# Reading a nanobody interface, mutation by mutation

The target was a bacterial DUF2237 domain-containing protein.

Target sequence: MEMDESINVFGEALVGCGGDPVTGFFRDNKCNTSPQDVGSHTICIEASQQFLEFSRFKGNDLSTPRPEFNFDGIKPGDTWCLCAERWLEAYQGDRAPRVHLRKTHIKALEVVPIEILKKYALDLS

Starting nanobody, numbered sequentially along the chain: QVQLQESGGGLVQPGGSLRLSCAASGFTFSNYAMSWVRQAPGEGREWVSWITSISGNTYYADSVKGRFTIARDNVKNTLYLLMDSLKSDDTAVYYCARINFQDVVPTPERYWGQGTQVTVSS

However plausible they look, the structures and binding effects described here were all computed, not measured.

## 1. Position 101

The first candidate put isoleucine in place of Phe101, a CDR3 residue that lay against the target's Val38 and Gly39 and hydrogen-bonded through its backbone to Arg86. With isoleucine introduced, the predicted complex was tighter, and this became the baseline. Ile101 kept the backbone bond and traded Val38 for the target's Cys83, suggesting that a smaller, branched side chain fitted better.

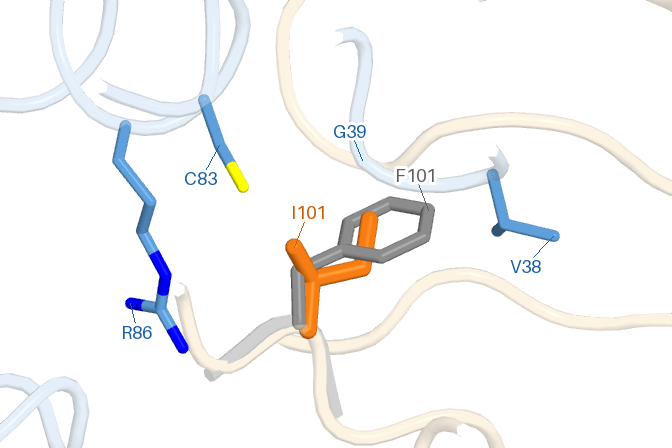
Isoleucine (orange) in place of Phe101 (gray), with target residues Val38, Gly39, Cys83 and Arg86 (blue). Dashes in these pictures mark polar contacts in a single prediction; a bond that most other predictions lack is treated as absent in the text.

## 2. Positions 50 and 106

Next came aspartate in place of Trp50 and glycine in place of Pro106, which had rested on the target's Val38 and Phe69, respectively. In this variant, modelled recognition was about equal to the baseline's, and neither mutation was kept. Asp50 still reached Val38, while Gly106 only grazed the target's Phe25. Neither original side chain appeared essential, although opposing effects could have cancelled.

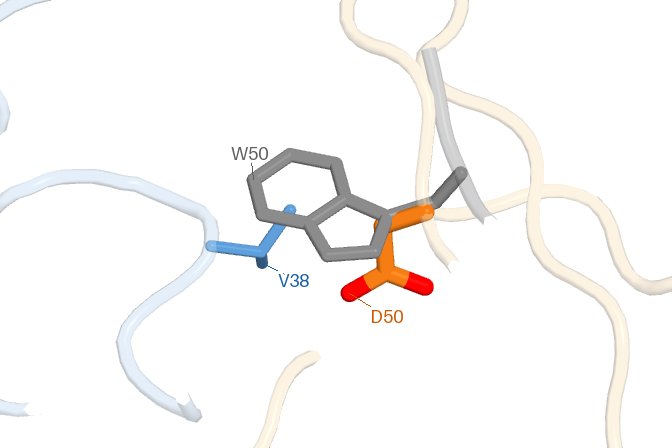
Aspartate in place of Trp50, beside the target's Val38.

## 3. Position 57

Glycine went in place of Asn57, whose side chain hydrogen-bonded from CDR2 to the backbone of the target's Glu110. The change seemed to hurt predicted binding and was dropped. Gly57 made no lasting contact, so the missing bond, perhaps with added loop flexibility, was the likely cost.

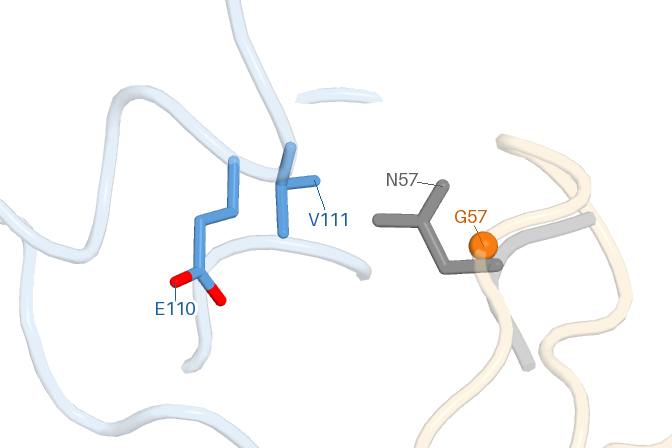
Glycine in place of Asn57, with the target's Glu110 and Val111.

## 4. Position 55

This candidate had asparagine in place of Ser55, which held the target's Glu85 through both backbone and hydroxyl. Judged against the baseline, it conferred diminished binding in the model and was set aside. Asn55 turned to the target's Leu88 and the backbone of Val111. The binder's Thr52 also lost its Glu85 bond, and new bonds from Ser53 to that glutamate apparently did not compensate.

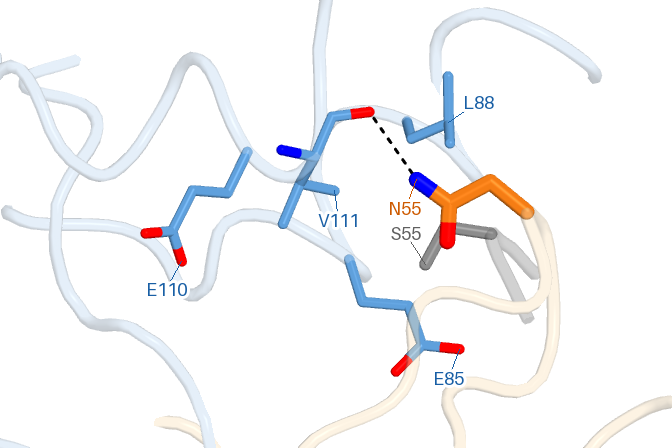
Asparagine in place of Ser55, among the target's Glu85, Leu88, Glu110 and Val111.

## 5. Positions 54 and 101

Tyrosine in place of Ile54 was paired with leucine in place of Ile101. On the target, Ile54 had touched Leu88 and Glu89 and bonded through its backbone to Glu85, while Ile101 had touched Gly39 and Cys83. The pair sharply decreased predicted affinity and was rejected.

Tyr54 merely brushed the target's Gln92, and Leu101 exchanged Cys83 for Glu85. The binder's Thr52, Ser55 and Asp103 each lost a hydrogen bond. Both loops seemed disturbed, but neither mutation could be blamed alone.

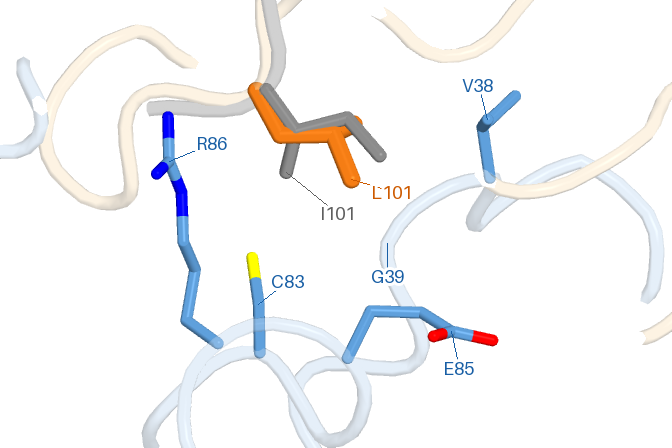
Leucine in place of Ile101, with the target's Gly39, Cys83, Glu85 and Arg86.

## 6. Position 101

Asparagine was tried in place of Ile101, the residue lying on the target's Gly39 and Cys83. The computed verdict on binding was unfavorable, so isoleucine stayed. Asn101 retained only the backbone bond to the target's Arg86; a polar amide was probably a poor substitute for nonpolar packing.

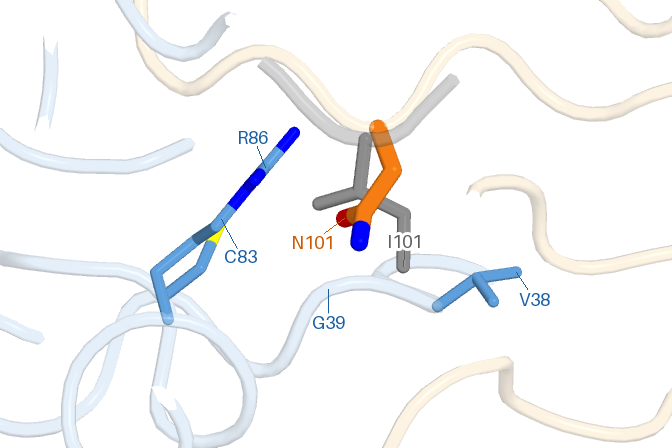
Asparagine in place of Ile101, with the target's Val38, Gly39, Cys83 and Arg86.

## 7. Position 104

Tryptophan went in place of Val104, which in this baseline sat against the target's Phe71 and Trp80. With it, the modelled complex was about as tight as before, and valine remained. Trp104 contacted the target's Arg66, Phe69 and Phe71 and bonded to the Asp61 backbone. The binder's Pro106, however, came off Phe69, possibly offsetting those gains.

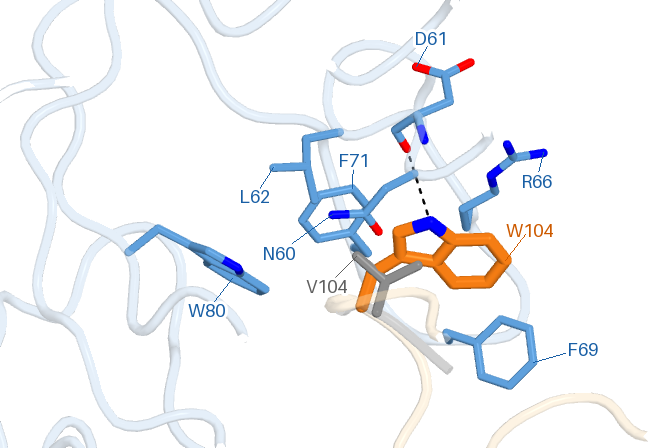
Tryptophan in place of Val104, among the target's Asp61, Arg66, Phe69, Phe71 and Trp80.

## 8. Positions 55 and 101

This candidate combined threonine in place of Ser55, a partner of the target's Glu85, with valine in place of Ile101, which touched its Gly39 and Cys83. Predicted recognition was far poorer than in the baseline, and both were discarded.

Thr55 left Glu85 for the target's Glu110 and Val111, and the binder's Tyr59 gained a bond to Glu110. Val101 preserved isoleucine's contacts. The lost Glu85 bonds were a plausible cause, though neither mutation was tested alone.

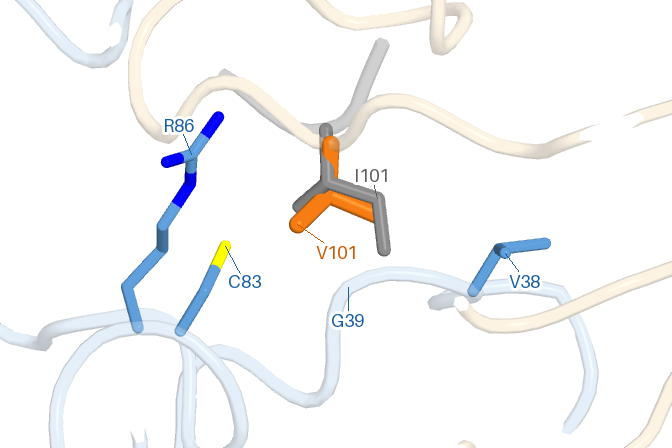
Valine in place of Ile101, with the target's Val38, Gly39, Cys83 and Arg86.

## 9. Position 52

Glutamate was put in place of Thr52, which leaned on the target's Glu85 and hydrogen-bonded to it. The change seemed to hurt predicted binding badly and was not kept. The binder could no longer be placed reliably, presumably because a hydrogen-bond donor had become a negative charge beside another carboxylate.

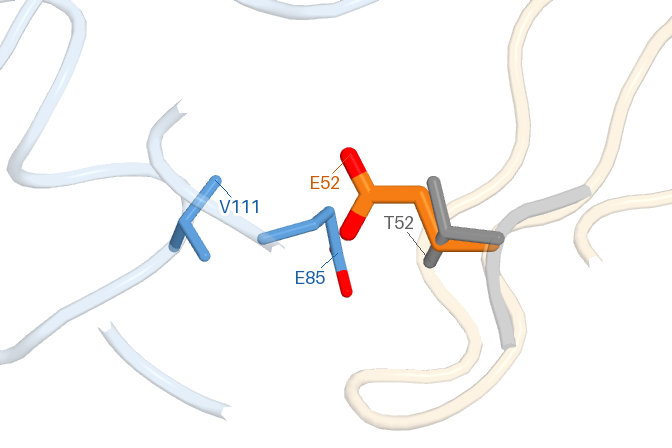
Glutamate in place of Thr52, overlaid on the baseline's pose beside the target's Glu85 and Val111.

## 10. Positions 31 and 54

Aspartate in place of Asn31, in CDR1, accompanied tyrosine in place of Ile54. On the target, Asn31 had only skimmed Lys58, whereas Ile54 had engaged Glu85, Leu88 and Glu89. Judged against the baseline, the pair conferred improved predicted binding, and both were carried forward.

Asp31 formed a salt bridge with Lys58, despite the like charge of Glu89 nearby. Tyr54 kept isoleucine's contacts, reached the target's Gln92 and hydrogen-bonded to Glu89. Either could have helped. Tyrosine was evidently acceptable here, which suggested that the trouble in candidate 5 involved Leu101, alone or in combination.

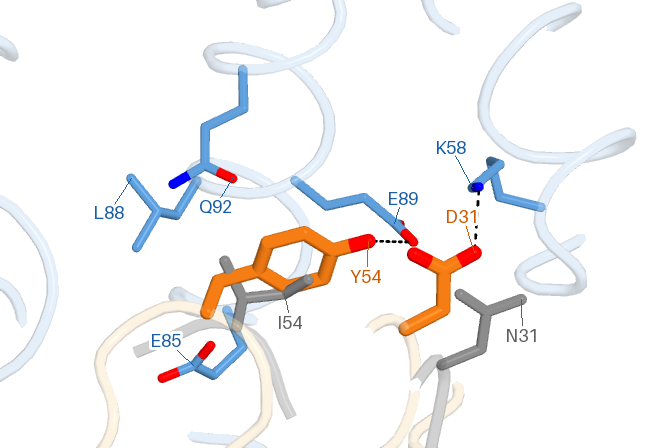
Aspartate in place of Asn31 and tyrosine in place of Ile54, with the target's Lys58, Glu85, Leu88, Glu89 and Gln92.

## 11. Position 101

Glutamate went in place of Ile101, which now touched the target's Cys83 and retained its backbone bond to Arg86. The mutation greatly decreased computed affinity and was rejected. No dependable binding geometry emerged; burying a charge near the target's Glu85 would probably have been costly.

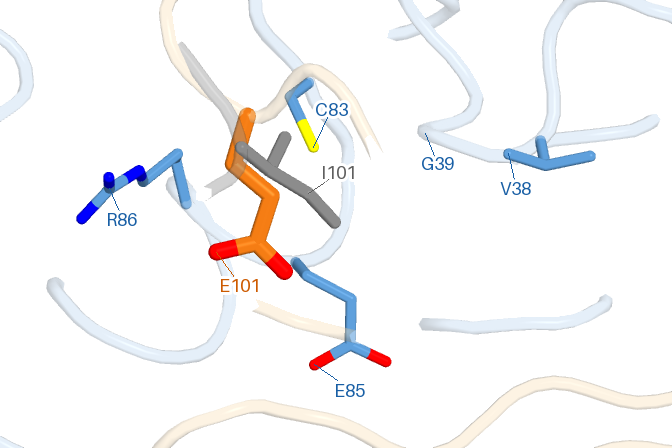
Glutamate in place of Ile101, with the target's Gly39, Cys83, Glu85 and Arg86.

## 12. Positions 31 and 104

Glutamine in place of Asp31 came with histidine in place of Val104. On the target, Asp31 had paired with Lys58, while Val104 had contacted Arg27, Arg66, Phe69 and Phe71. The predicted binding verdict was unfavorable, and the baseline stood.

His104 kept those contacts and added a hydrogen bond to Arg66, and the binder's Gln102 gained one to the target's Gly59 backbone. Gln31, though, scarcely reached Lys58. The lost salt bridge may have outweighed the gains, but the two mutations were not separated.

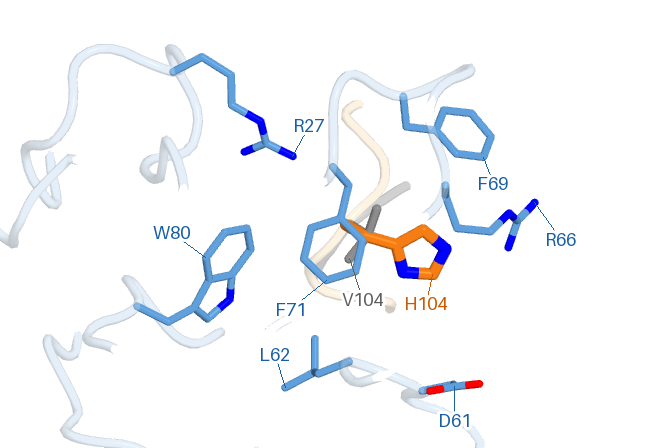
Histidine in place of Val104, among the target's Arg27, Arg66, Phe69 and Phe71.

## 13. Position 103

Histidine was tried in place of Asp103, which hydrogen-bonded to the target's His41, Asn60, Trp80 and Cys83 and nestled against Leu62 and Leu82. With histidine introduced, the predicted complex was far weaker, so aspartate stayed. The variant had no well-defined placement, suggesting that a bulkier ring could not reproduce the carboxylate's bonding network.

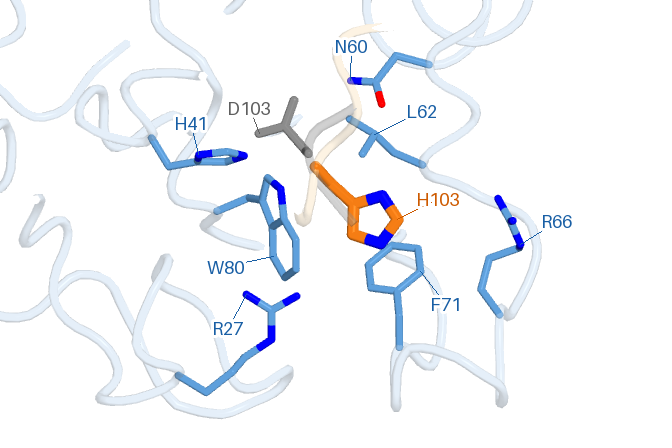
Histidine in place of Asp103, with the target's His41, Asn60, Leu62 and Trp80.

## 14. Position 53

Alanine went in place of Ser53, which made only glancing contact with the target's Glu85. In this variant, modelled recognition was improved, and it became the baseline. Ala53 was just as peripheral, and the binder's Ile101 and Pro108 lost their packing against the target's Cys83 and Val38, respectively. The contacts did not explain the gain.

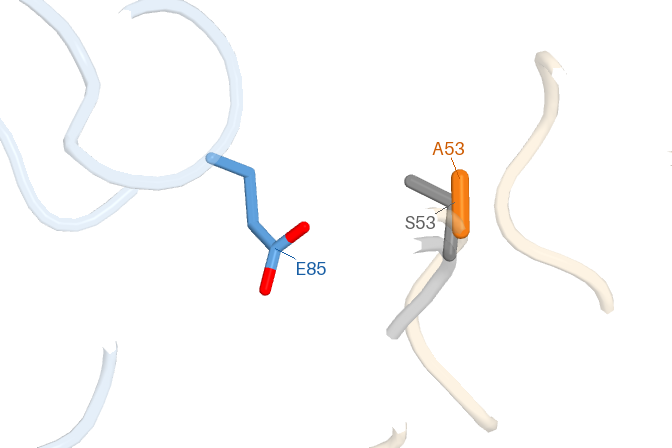
Alanine in place of Ser53, near the target's Glu85.

## 15. Position 103

This candidate carried leucine in place of Asp103, still bonded to the target's His41, Asn60, Trp80 and Cys83. Against the baseline, it conferred greatly diminished predicted binding and was dropped. No trustworthy arrangement of the complex was found. Leucine branches like aspartate but its side chain cannot accept hydrogen bonds, so polarity probably mattered as well as shape.

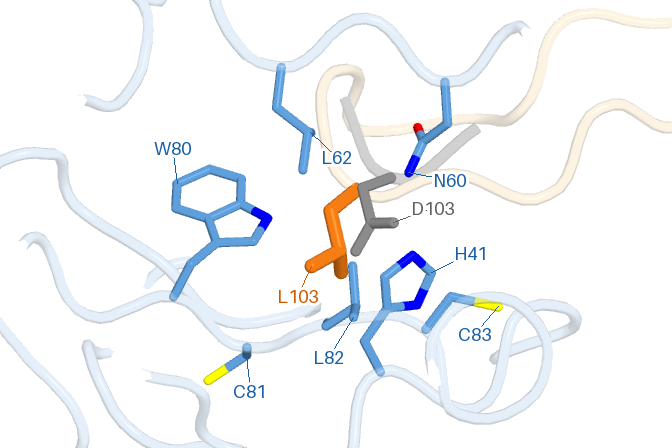
Leucine in place of Asp103, with the target's His41, Asn60, Trp80 and Cys83.

## 16. Position 54

Asparagine was put in place of Tyr54, which covered the target's Leu88 and Glu89 and bonded to Glu85 and Glu89. The mutation steeply decreased expected affinity, and tyrosine was retained. Asn54 held no stable contact, and the binder's Ser55 slipped off the target's Val111, although Ile101 regained Gly39 and Cys83. A short polar side chain was probably unable to cover this helical surface as isoleucine and tyrosine could.

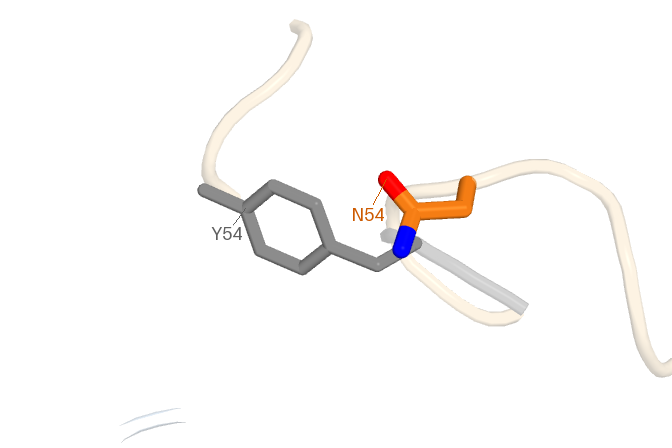
Asparagine in place of Tyr54, with the baseline binder overlaid on the variant's pose and no target residues drawn.

## 17. Position 102

Aspartate went in place of Gln102, which lightly touched the target's Gly59, Asn60 and Arg66. The computed binding verdict was essentially neutral, so glutamine stayed. Asp102 made a salt bridge with Arg66, and the binder's Ile101, Val104 and Pro108 regained contacts. The cost of stripping water from the paired charges may have absorbed the benefit.

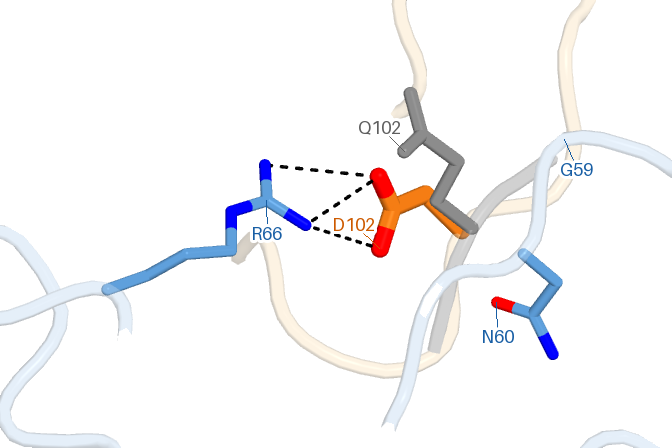
Aspartate in place of Gln102, with the target's Gly59, Asn60 and Arg66.

## The resulting design

Candidate 14 was the best overall, with far better predicted binding than the starting nanobody. It carried aspartate in place of Asn31, alanine in place of Ser53, tyrosine in place of Ile54 and isoleucine in place of Phe101.

Final sequence: QVQLQESGGGLVQPGGSLRLSCAASGFTFSDYAMSWVRQAPGEGREWVSWITAYSGNTYYADSVKGRFTIARDNVKNTLYLLMDSLKSDDTAVYYCARINIQDVVPTPERYWGQGTQVTVSS

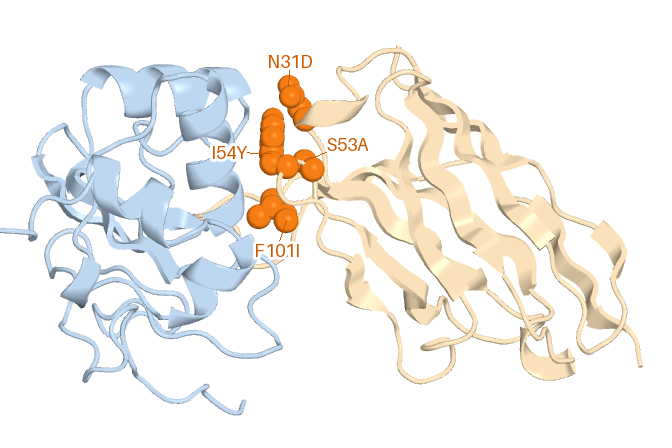
The final complex, with the target pale blue, the binder pale orange and the mutated side chains as orange spheres.

## What this target wants from a binder

The predictions favored two polar anchors. In CDR3, Asp103 bonded to the target's His41, Asn60, Trp80 and Cys83, and neither histidine nor leucine could replace it. In CDR2, the small hydroxyl side chains of Thr52 and Ser55 held the target's Glu85, supported by Asn57 on the target's Glu110 backbone.

Around these anchors, they favored isoleucine at binder position 101, alanine at 53, and a substantial side chain such as tyrosine at 54 to cover the target's Leu88 and Glu89, together with aspartate at 31 facing its Lys58. Binder positions 102 and 104, and 50 and 106 as a pair, appeared more forgiving, though extra contacts at 102 or 104 brought no clear gain.

The predictions argued against glutamate at 52 or 101, asparagine at 54, 55 or 101, and glycine at 57. Even leucine or valine at 101 and threonine at 55 warranted caution, since each appeared only in a double mutant with much weaker predicted binding.